Biochemist: The target is the antitoxin Xre-like helix-turn-helix domain-containing protein from Cellvibrio.

Target sequence: MSLLAATIKQQSSSAFTPEHARAALQWLHKMSGADYWNLAVEEQAELLGGIPKRTYHEWKRRALAGEAVELSRDTLERLSLLLGIAKALQIIAPAERAELAYRWFTTPNQNPVFQGLSPKDYAIARGSIEALYTVRRYYDAARG

Starting minibinder: MSELDEIANEAFELHEKEAKNIKKVKNRKELKEVFGGSHDELEKKLLEKLESDDPEIRARAMEILFIIQAYEFMFEELFDELEKLRKEEEQ

Computed backbone of the complex, before any changes:
């Protein structure tokens, strides 16, 4: 039985595993690069719930070093929502135009739900986890 | 066994199959095909559970969904490391 299977079967008493948290932080670091979402550190921290910049830098340092990171349930939930948003966008984007998946997150969206903002700026301006759920649901509906 | 337990077990079986086959994956296109429809079906079921009125069902569904999504990135990391090693041995 693999570590992943044991983790899943322990869900009734367990939080997320430290390895998955490490991976999600490394993923966000990569996705924040100039070729992807191009997120400033402040924007990354805001998406994760207004995390103090010093704390967020320490989380990234540990994750990039391959070390376990203990994150709150709210932070893990926000990371899960961002992972899902990114995947939905990658599914929607035409294969020959993969960069659109990254641009759409940061480009003003005409759907009234985003109030004239990009999905990124909408989520940051609202600050709430509910805003991330709104973005996630929007793109999940679009991917089919 | 609950529906969420069944989804978790299905994810486990899928991930074990993927782990066994990653060394046979030759390129990013094949990598994406490995994570095709079966993952999408599991995610779709979990997204429906996130709309439950029961907060414990929502919490469990989000935990399983997070694991599946983070695993996909971990699987991509492993593929990248294998590609790097292959290129270094060709040098």
């Amino acid at each position: 039985m693999s570590l992943l299977a044991a983790t899943i079967k322990q869900q009734s008493s367990s939080a997320f595993t430290p390895e998955h948290a490490r991976a999600a932080l490394q993923w966000l670091h990569k996705m924040s690069g100039a070729d992807y979402w191009n997120l400033a550190v402040e924007e990354q921290a805001e998406l994760l719930g207004g995390i103090p910049k010093r704390t967020y830098h320490e989380w990234k340092r540990r994750a990039l070093a391959g070390e376990a990171v203990e994150l709150s349930r709210d932070t893990l939930e926000r990371l899960s929502l961002l992972l899902g948003i990114a995947k939905a966008l990658q599914i929607i984007a035409p294969a020959e135009r993969a960069e659109l998946a990254y641009r759409w997150f940061t480009t003003p969206n005409q759907n009234p739900v985003f109030q004239g903002l990009s999905p990124k700026d909408y989520a940051i301006a609202r600050g709430s986890i509910e805003a991330l759920y709104t973005v996630r649901r929007y793109y999940d509906a679009a991917r089919g | 066994m609950s529906e969420l337990d069944e989804i978790a077990n299905e994810a486990f079986e899928l991930h074990e199959k993927e782990a066994k086959n990653i060394k046979k994956v030759k390129n990013r296109k094949e990598l994406k095909e490995v994570f095709g429809g079966s993952h999408d079906e599991l995610e779709k079921k979990l997204l429906e559970k996130l709309e439950s009125d029961d907060p414990e069902i929502r919490a469990r569904a989000m935990e399983i969904l997070f694991i599946i999504q983070a695993y996909e990135f971990m699987f991509e990391e492993l593929f990248d490391e294998l590609e790097k090693l292959r290129k270094e041995e060709e040098q």

Structural biologist: None of these binders has been made or tested, so every structure and binding effect here is a prediction.

Biochemist: True or false: changing the binder by F66I weakens binding relative to the starting design, our reference.

Structural biologist: True, predicted binding is far weaker. Phe66, on the binder's third helix, nestles among target Phe16, His20, Ala24, Leu76, Ser80 and Leu83. With isoleucine, no reliable complex emerges. A shorter, branched side chain probably cannot fill this largely hydrophobic pocket.

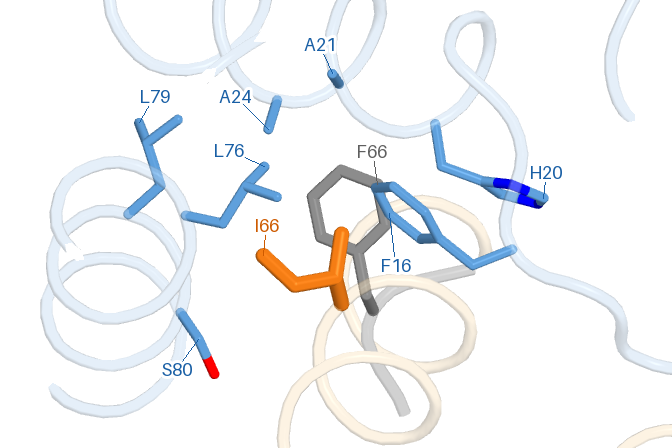
F66I beside target Phe16, His20, Ala24 and Leu76, with the old side chain gray, the new one orange and target residues blue. Throughout, dashed lines are the polar contacts of just the one model drawn; the text counts only contacts that most of the models share.

Biochemist: With E72L, is binding tightened or loosened?

Structural biologist: Greatly loosened, the prediction suggests. Binder Glu72, also on helix 3, lies against target Lys87 and forms a salt bridge with it. Leucine leaves the docking uncertain, presumably because it cannot pair with that charge.

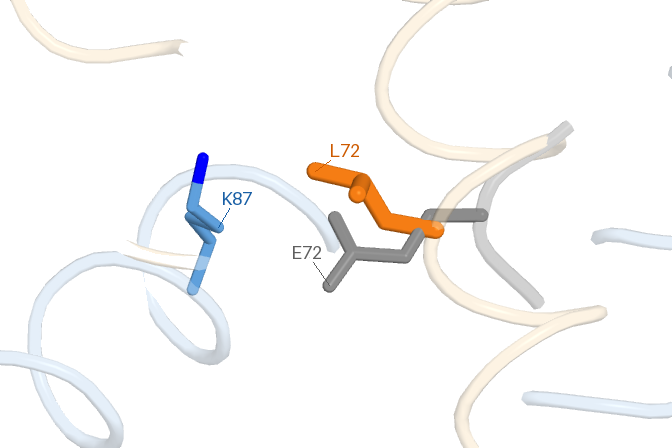
E72L next to target Lys87.

Biochemist: Can you tell me whether F12Y damages the interface?

Structural biologist: Yes, predicted binding suffers. Phe12, on binder helix 1, rests on target Met1 and Ala5. Tyrosine only grazes target Ile8 and Lys9, and binder Met74 loses touch with target Glu19. The added hydroxyl may suit that nonpolar patch poorly.

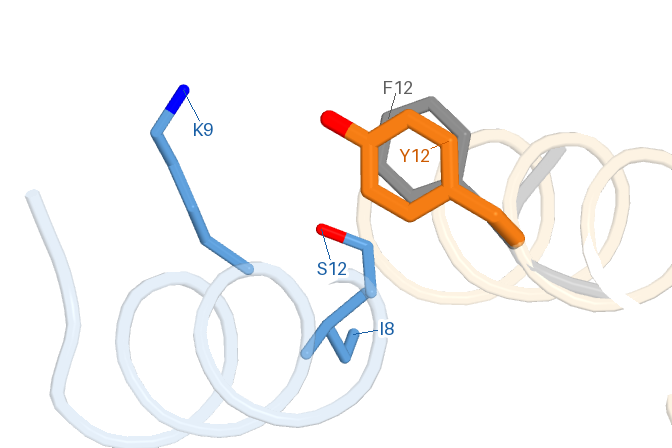
F12Y near target Ile8 and Lys9, with the old binder overlaid on the new pose.

Biochemist: True or false: A70T binds less tightly than the reference.

Structural biologist: True, as modelled. Ala70, on binder helix 3, sits against target His20. Threonine keeps that contact and reaches target Ala24, but binder Gln69 loses its hydrogen bond to target Arg136. The extra bulk may nudge the helix out of place.

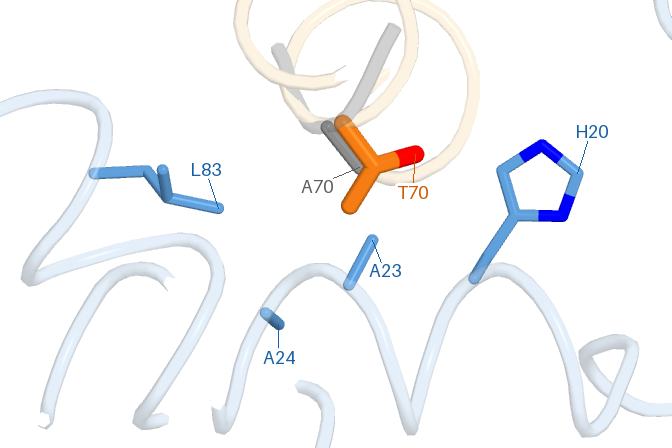
A70T with target His20, Ala23, Ala24 and Leu83.

Biochemist: Does I64Q tighten or loosen binding?

Structural biologist: It is predicted to loosen it. Ile64, on binder helix 3, has no lasting target contact, and glutamine merely brushes target Ser14. The binder shifts: its Glu77 gains a hydrogen bond to target Gln26 and its Leu78 meets target Ile8, but its Gln69 and Glu72 lose their hydrogen bond to target Arg136 and packing against target Lys87, respectively. Isoleucine may support the binder's own fold.

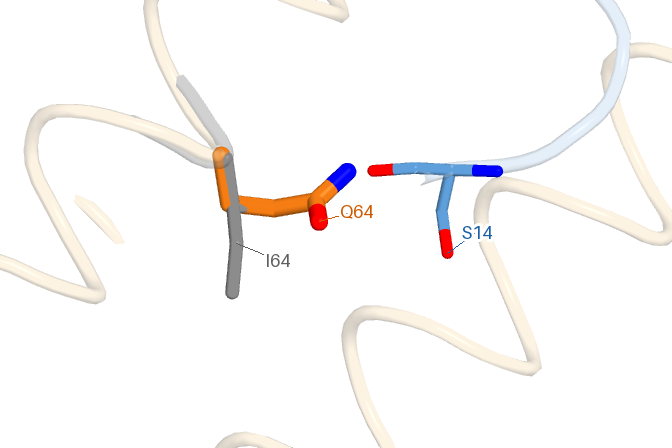
I64Q near target Ser14, with the old binder overlaid on the new pose.

Biochemist: Would E77D harm the interface?

Structural biologist: Yes, expected binding suffers badly. Glu77, on binder helix 3, forms a salt bridge with target Arg22, whereas the shorter aspartate pairs with target Lys30. New polar links appear elsewhere, but packing is lost, including binder Phe73 against target Gln26 and binder Met74 against target Glu19. Reach seems to matter as well as charge.

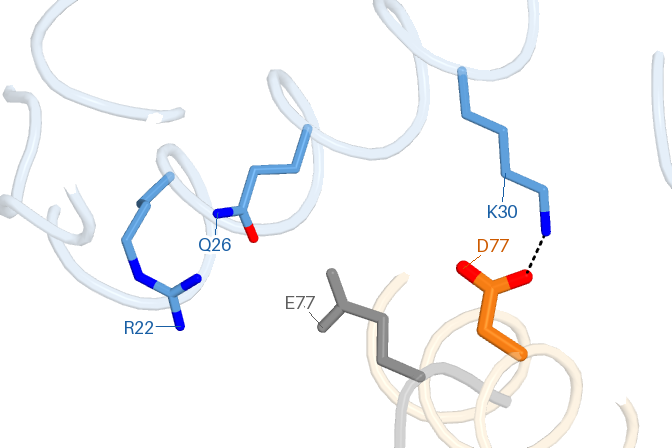
E77D among target Arg22, Gln26 and Lys30.

Biochemist: True or false: E63G weakens binding.

Structural biologist: True, and the predicted loss is large. Binder Glu63 leans on target Phe16, and with glycine the complex cannot be placed with confidence. Glycine removes that packing surface and probably destabilizes helix 3 too.

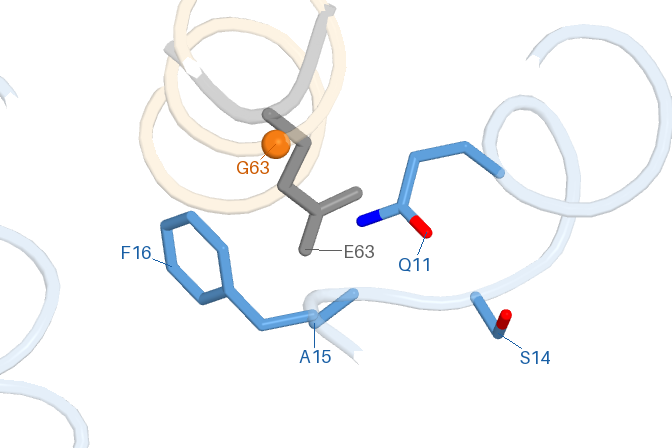
E63G beside target Gln11, Ser14, Ala15 and Phe16.

Biochemist: With F12L, is binding tighter or looser?

Structural biologist: Looser, by the look of the prediction. Leucine keeps the binder's contact with target Ala5 but loses target Met1. Taken with the tyrosine result, this suggests the position prefers a large, wholly nonpolar ring.

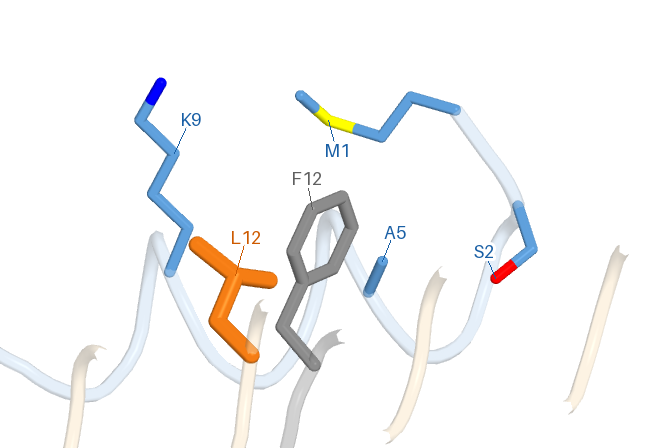
F12L with target Met1, Ser2, Ala5 and Lys9.

Biochemist: Does K32D damage the interface?

Structural biologist: Yes, severely in the prediction. Lys32, on binder helix 2, has no persistent target contact, yet aspartate leaves no dependable binding arrangement. The contacts don't explain this, though reversing the charge could unsettle an already acidic binder.

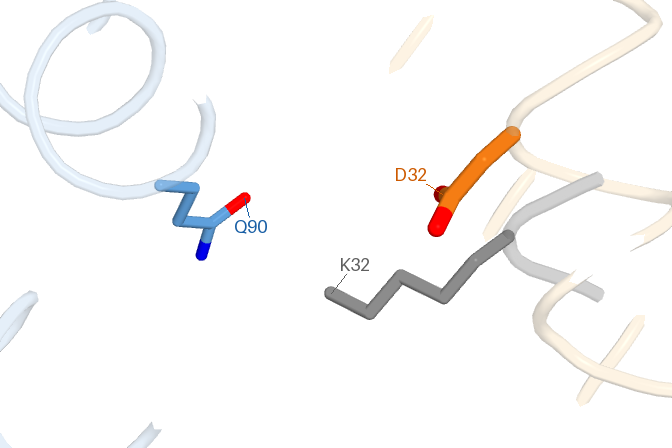
K32D near target Gln90.

Biochemist: True or false: I67A binds less tightly than the reference.

Structural biologist: True, far less tightly as computed. Ile67, on binder helix 3, fits against target Ile8 and His20. Alanine yields no convincing complex, probably because a methyl group leaves a gap in the hydrophobic interface.

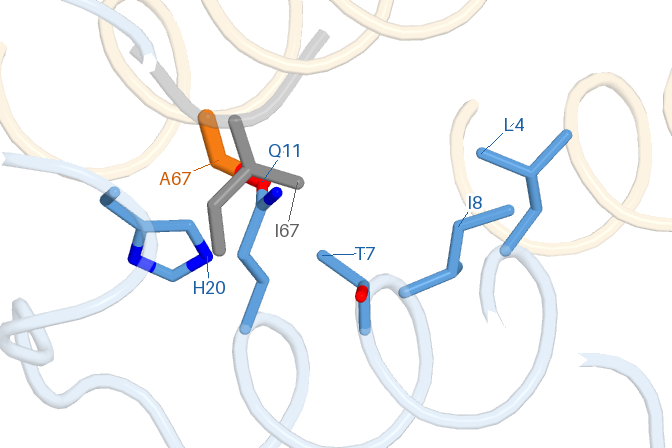
I67A among target Leu4, Ile8, Gln11 and His20.

Biochemist: Is binding tightened or loosened by F73W?

Structural biologist: Sharply loosened, the prediction says. Phe73, on binder helix 3, lies against target Ala23, Gln26 and Trp27. With tryptophan the binder finds no well-defined position, so the larger double ring may not fit there.

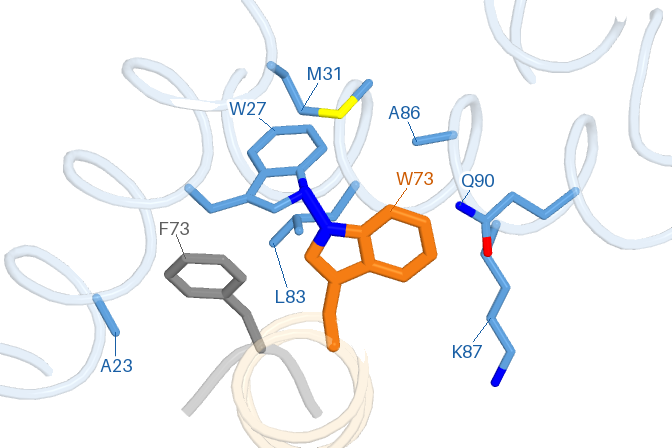
F73W with target Ala23, Trp27, Leu83 and Lys87.

Biochemist: Can you say whether A70D hurts the interface?

Structural biologist: Yes, predicted binding declines. Aspartate trades alanine's contact with target His20 for a salt bridge to target Lys30, and the binder moves. Its Lys29 and Lys32 find new contacts, but its Asp40 loses salt bridges to target Lys87 and Arg143, and its Glu43 loses the one to Arg143. As with threonine, the site seems to want something small and nonpolar.

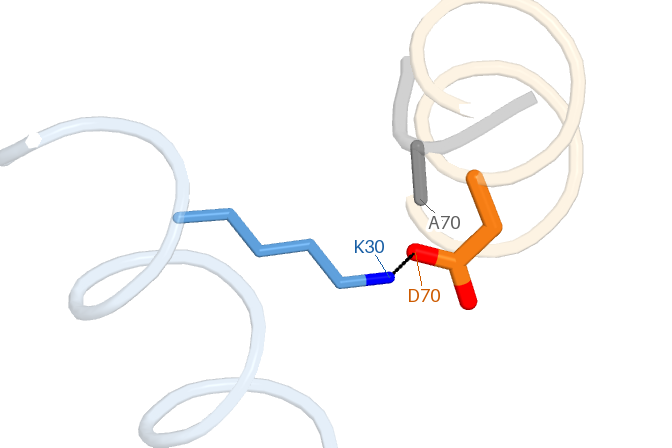
A70D with target Lys30, the old binder overlaid on the new pose.

Biochemist: True or false: Q69Y binds less tightly than the reference.

Structural biologist: False, it is predicted to bind far more tightly. Gln69, on binder helix 3, touches target Leu83 and hydrogen-bonds to target Ser80 and Arg136. Tyrosine gives up the bonds to Ser80 but keeps one to Arg136, while lying across target Leu83, Gly84 and Lys87. Binder Glu43 also gains a salt bridge to target Arg136. Glycine's lack of a side chain probably leaves room for the flat ring. This variant becomes the reference.

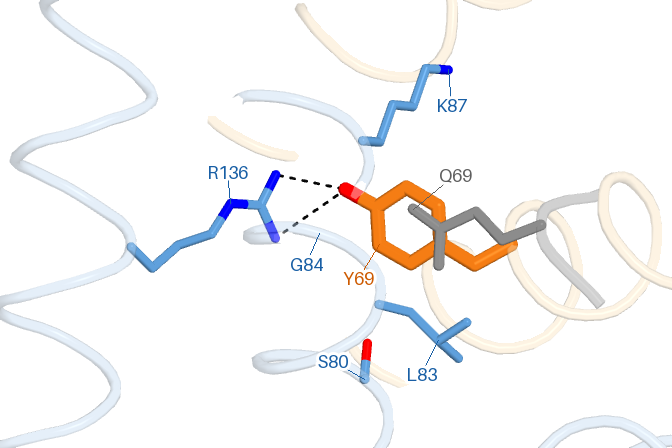
Q69Y among target Ser80, Leu83, Gly84, Lys87 and Arg136.

Biochemist: On that background, does F66W tighten or loosen binding?

Structural biologist: It loosens predicted binding greatly. The binder's Phe66 occupies the pocket around target Phe16, His20 and Leu76, and tryptophan gives no trustworthy docking. Since isoleucine also fares badly, the pocket appears matched to phenylalanine's size and shape.

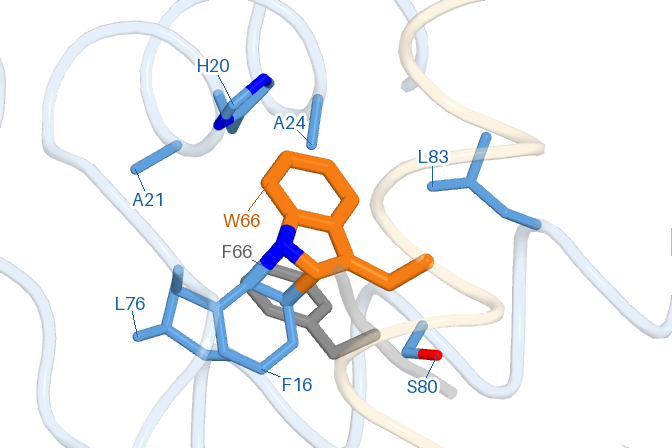
F66W with target Phe16, His20, Ala24, Leu76 and Leu83.

Biochemist: Would R60W damage the interface?

Structural biologist: Yes, expected binding falls a long way. In the reference, Arg60 on binder helix 3 hydrogen-bonds to the backbone of target Ser14, while tryptophan makes no stable contact. The binder slides, its Glu77 switching from target Arg22 to Lys30 and its Asp40 losing target Arg143. Arginine's long polar reach may help hold the alignment.

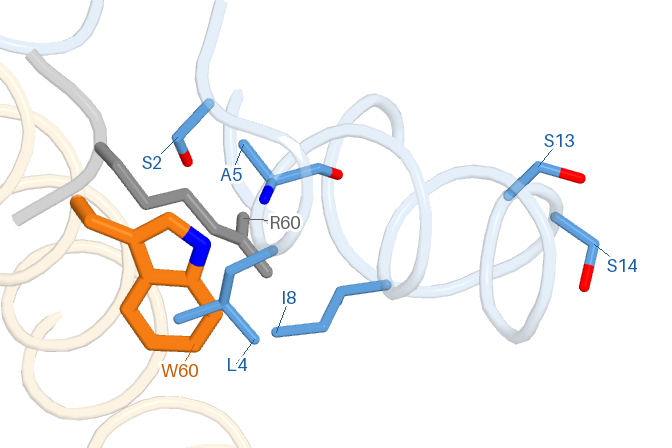
R60W near target Leu4, Ile8, Ser13 and Ser14.

Biochemist: True or false: Y69I weakens binding.

Structural biologist: True, drastically so in the prediction. Binder Tyr69 covers target Leu83, Gly84 and Lys87 and hydrogen-bonds to target Arg136, but isoleucine leaves the binding mode unresolved. Hydrophobicity alone seems insufficient, as both glutamine and tyrosine offer a polar tip that isoleucine lacks.

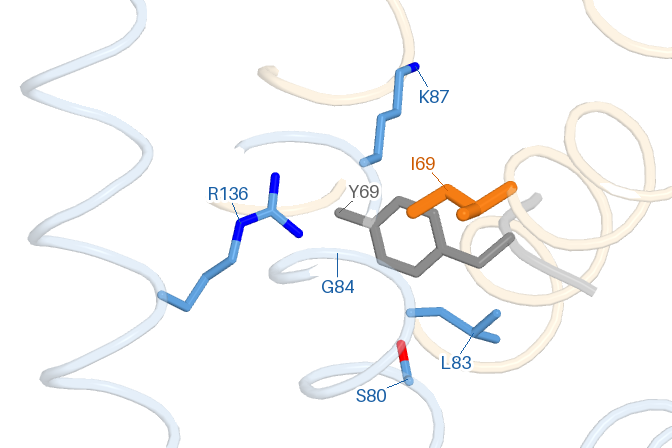
Y69I among target Ser80, Leu83, Gly84, Lys87 and Arg136.

Biochemist: With A8L, is binding tightened or loosened?

Structural biologist: Tightened, judging by the prediction. On this background, neither alanine nor leucine at this position on binder helix 1 touches the target consistently. Elsewhere, binder Phe66 gains contact with target Leu79, and binder Met74 with target His20. The effect looks indirect, perhaps through firmer packing between the binder's helices. The change is kept.

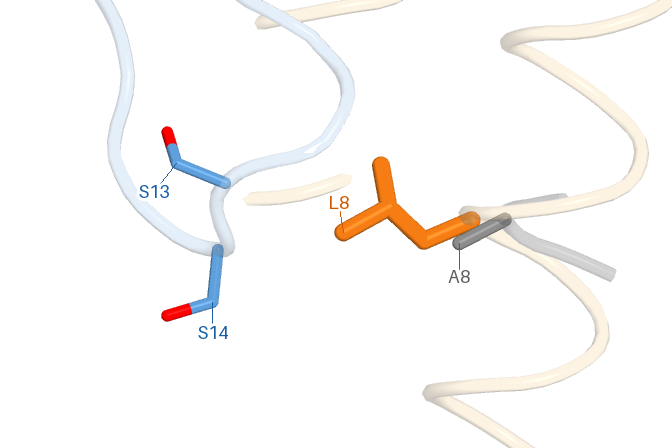
A8L near target Ser13 and Ser14.

Biochemist: Which design comes out best overall?

Structural biologist: The one carrying A8L/Q69Y. Its modelled interface is confident, and it is predicted to bind far better than the starting design.

Final minibinder: MSELDEILNEAFELHEKEAKNIKKVKNRKELKEVFGGSHDELEKKLLEKLESDDPEIRARAMEILFIIYAYEFMFEELFDELEKLRKEEEQ

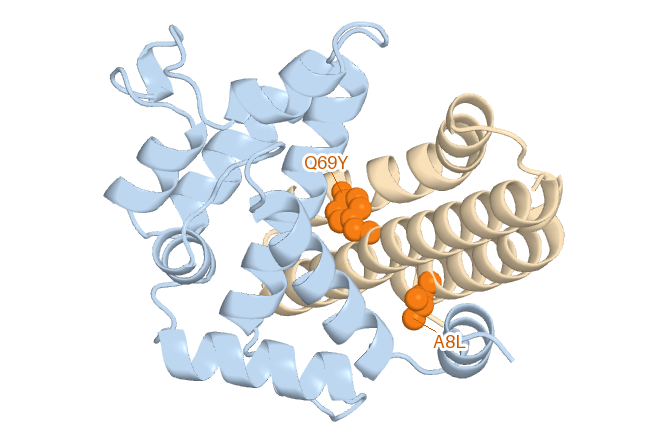
The whole final complex, with the target pale blue, the binder pale orange and the side chains changed by A8L/Q69Y as orange spheres.

Biochemist: So what does this target want from a binder?

Structural biologist: The predictions favor a closely fitted nonpolar face on binder helix 3. They favor Phe66 in the pocket lined by target Phe16, His20, Ala24 and Leu76, a bulky aliphatic Ile67 beside it, a small Ala70 against target His20, and Phe73 against target Ala23 and Trp27. Position 69 does best with tyrosine, which combines a ring over target Gly84 with a hydrogen bond to target Arg136.

Around that face, they favor acidic partners for the target's positive charges: binder Glu72 for Lys87, and a full-length Glu77 for Arg22. Binder Asp40 and Glu43, never varied here, pair with target Lys87 and Arg143. On binder helix 1, Phe12 and Leu8 are preferred.

The changes to avoid are enlarging binder Phe66 or Phe73 to tryptophan, trimming Phe66 or Ile67, putting glycine at 63 or isoleucine at 69, crowding position 70, and removing or shortening the glutamates at 72 and 77. Binder Lys32, Arg60 and Ile64 also deserve care, since replacing them weakens predicted binding even though they have little or no direct contact with the target.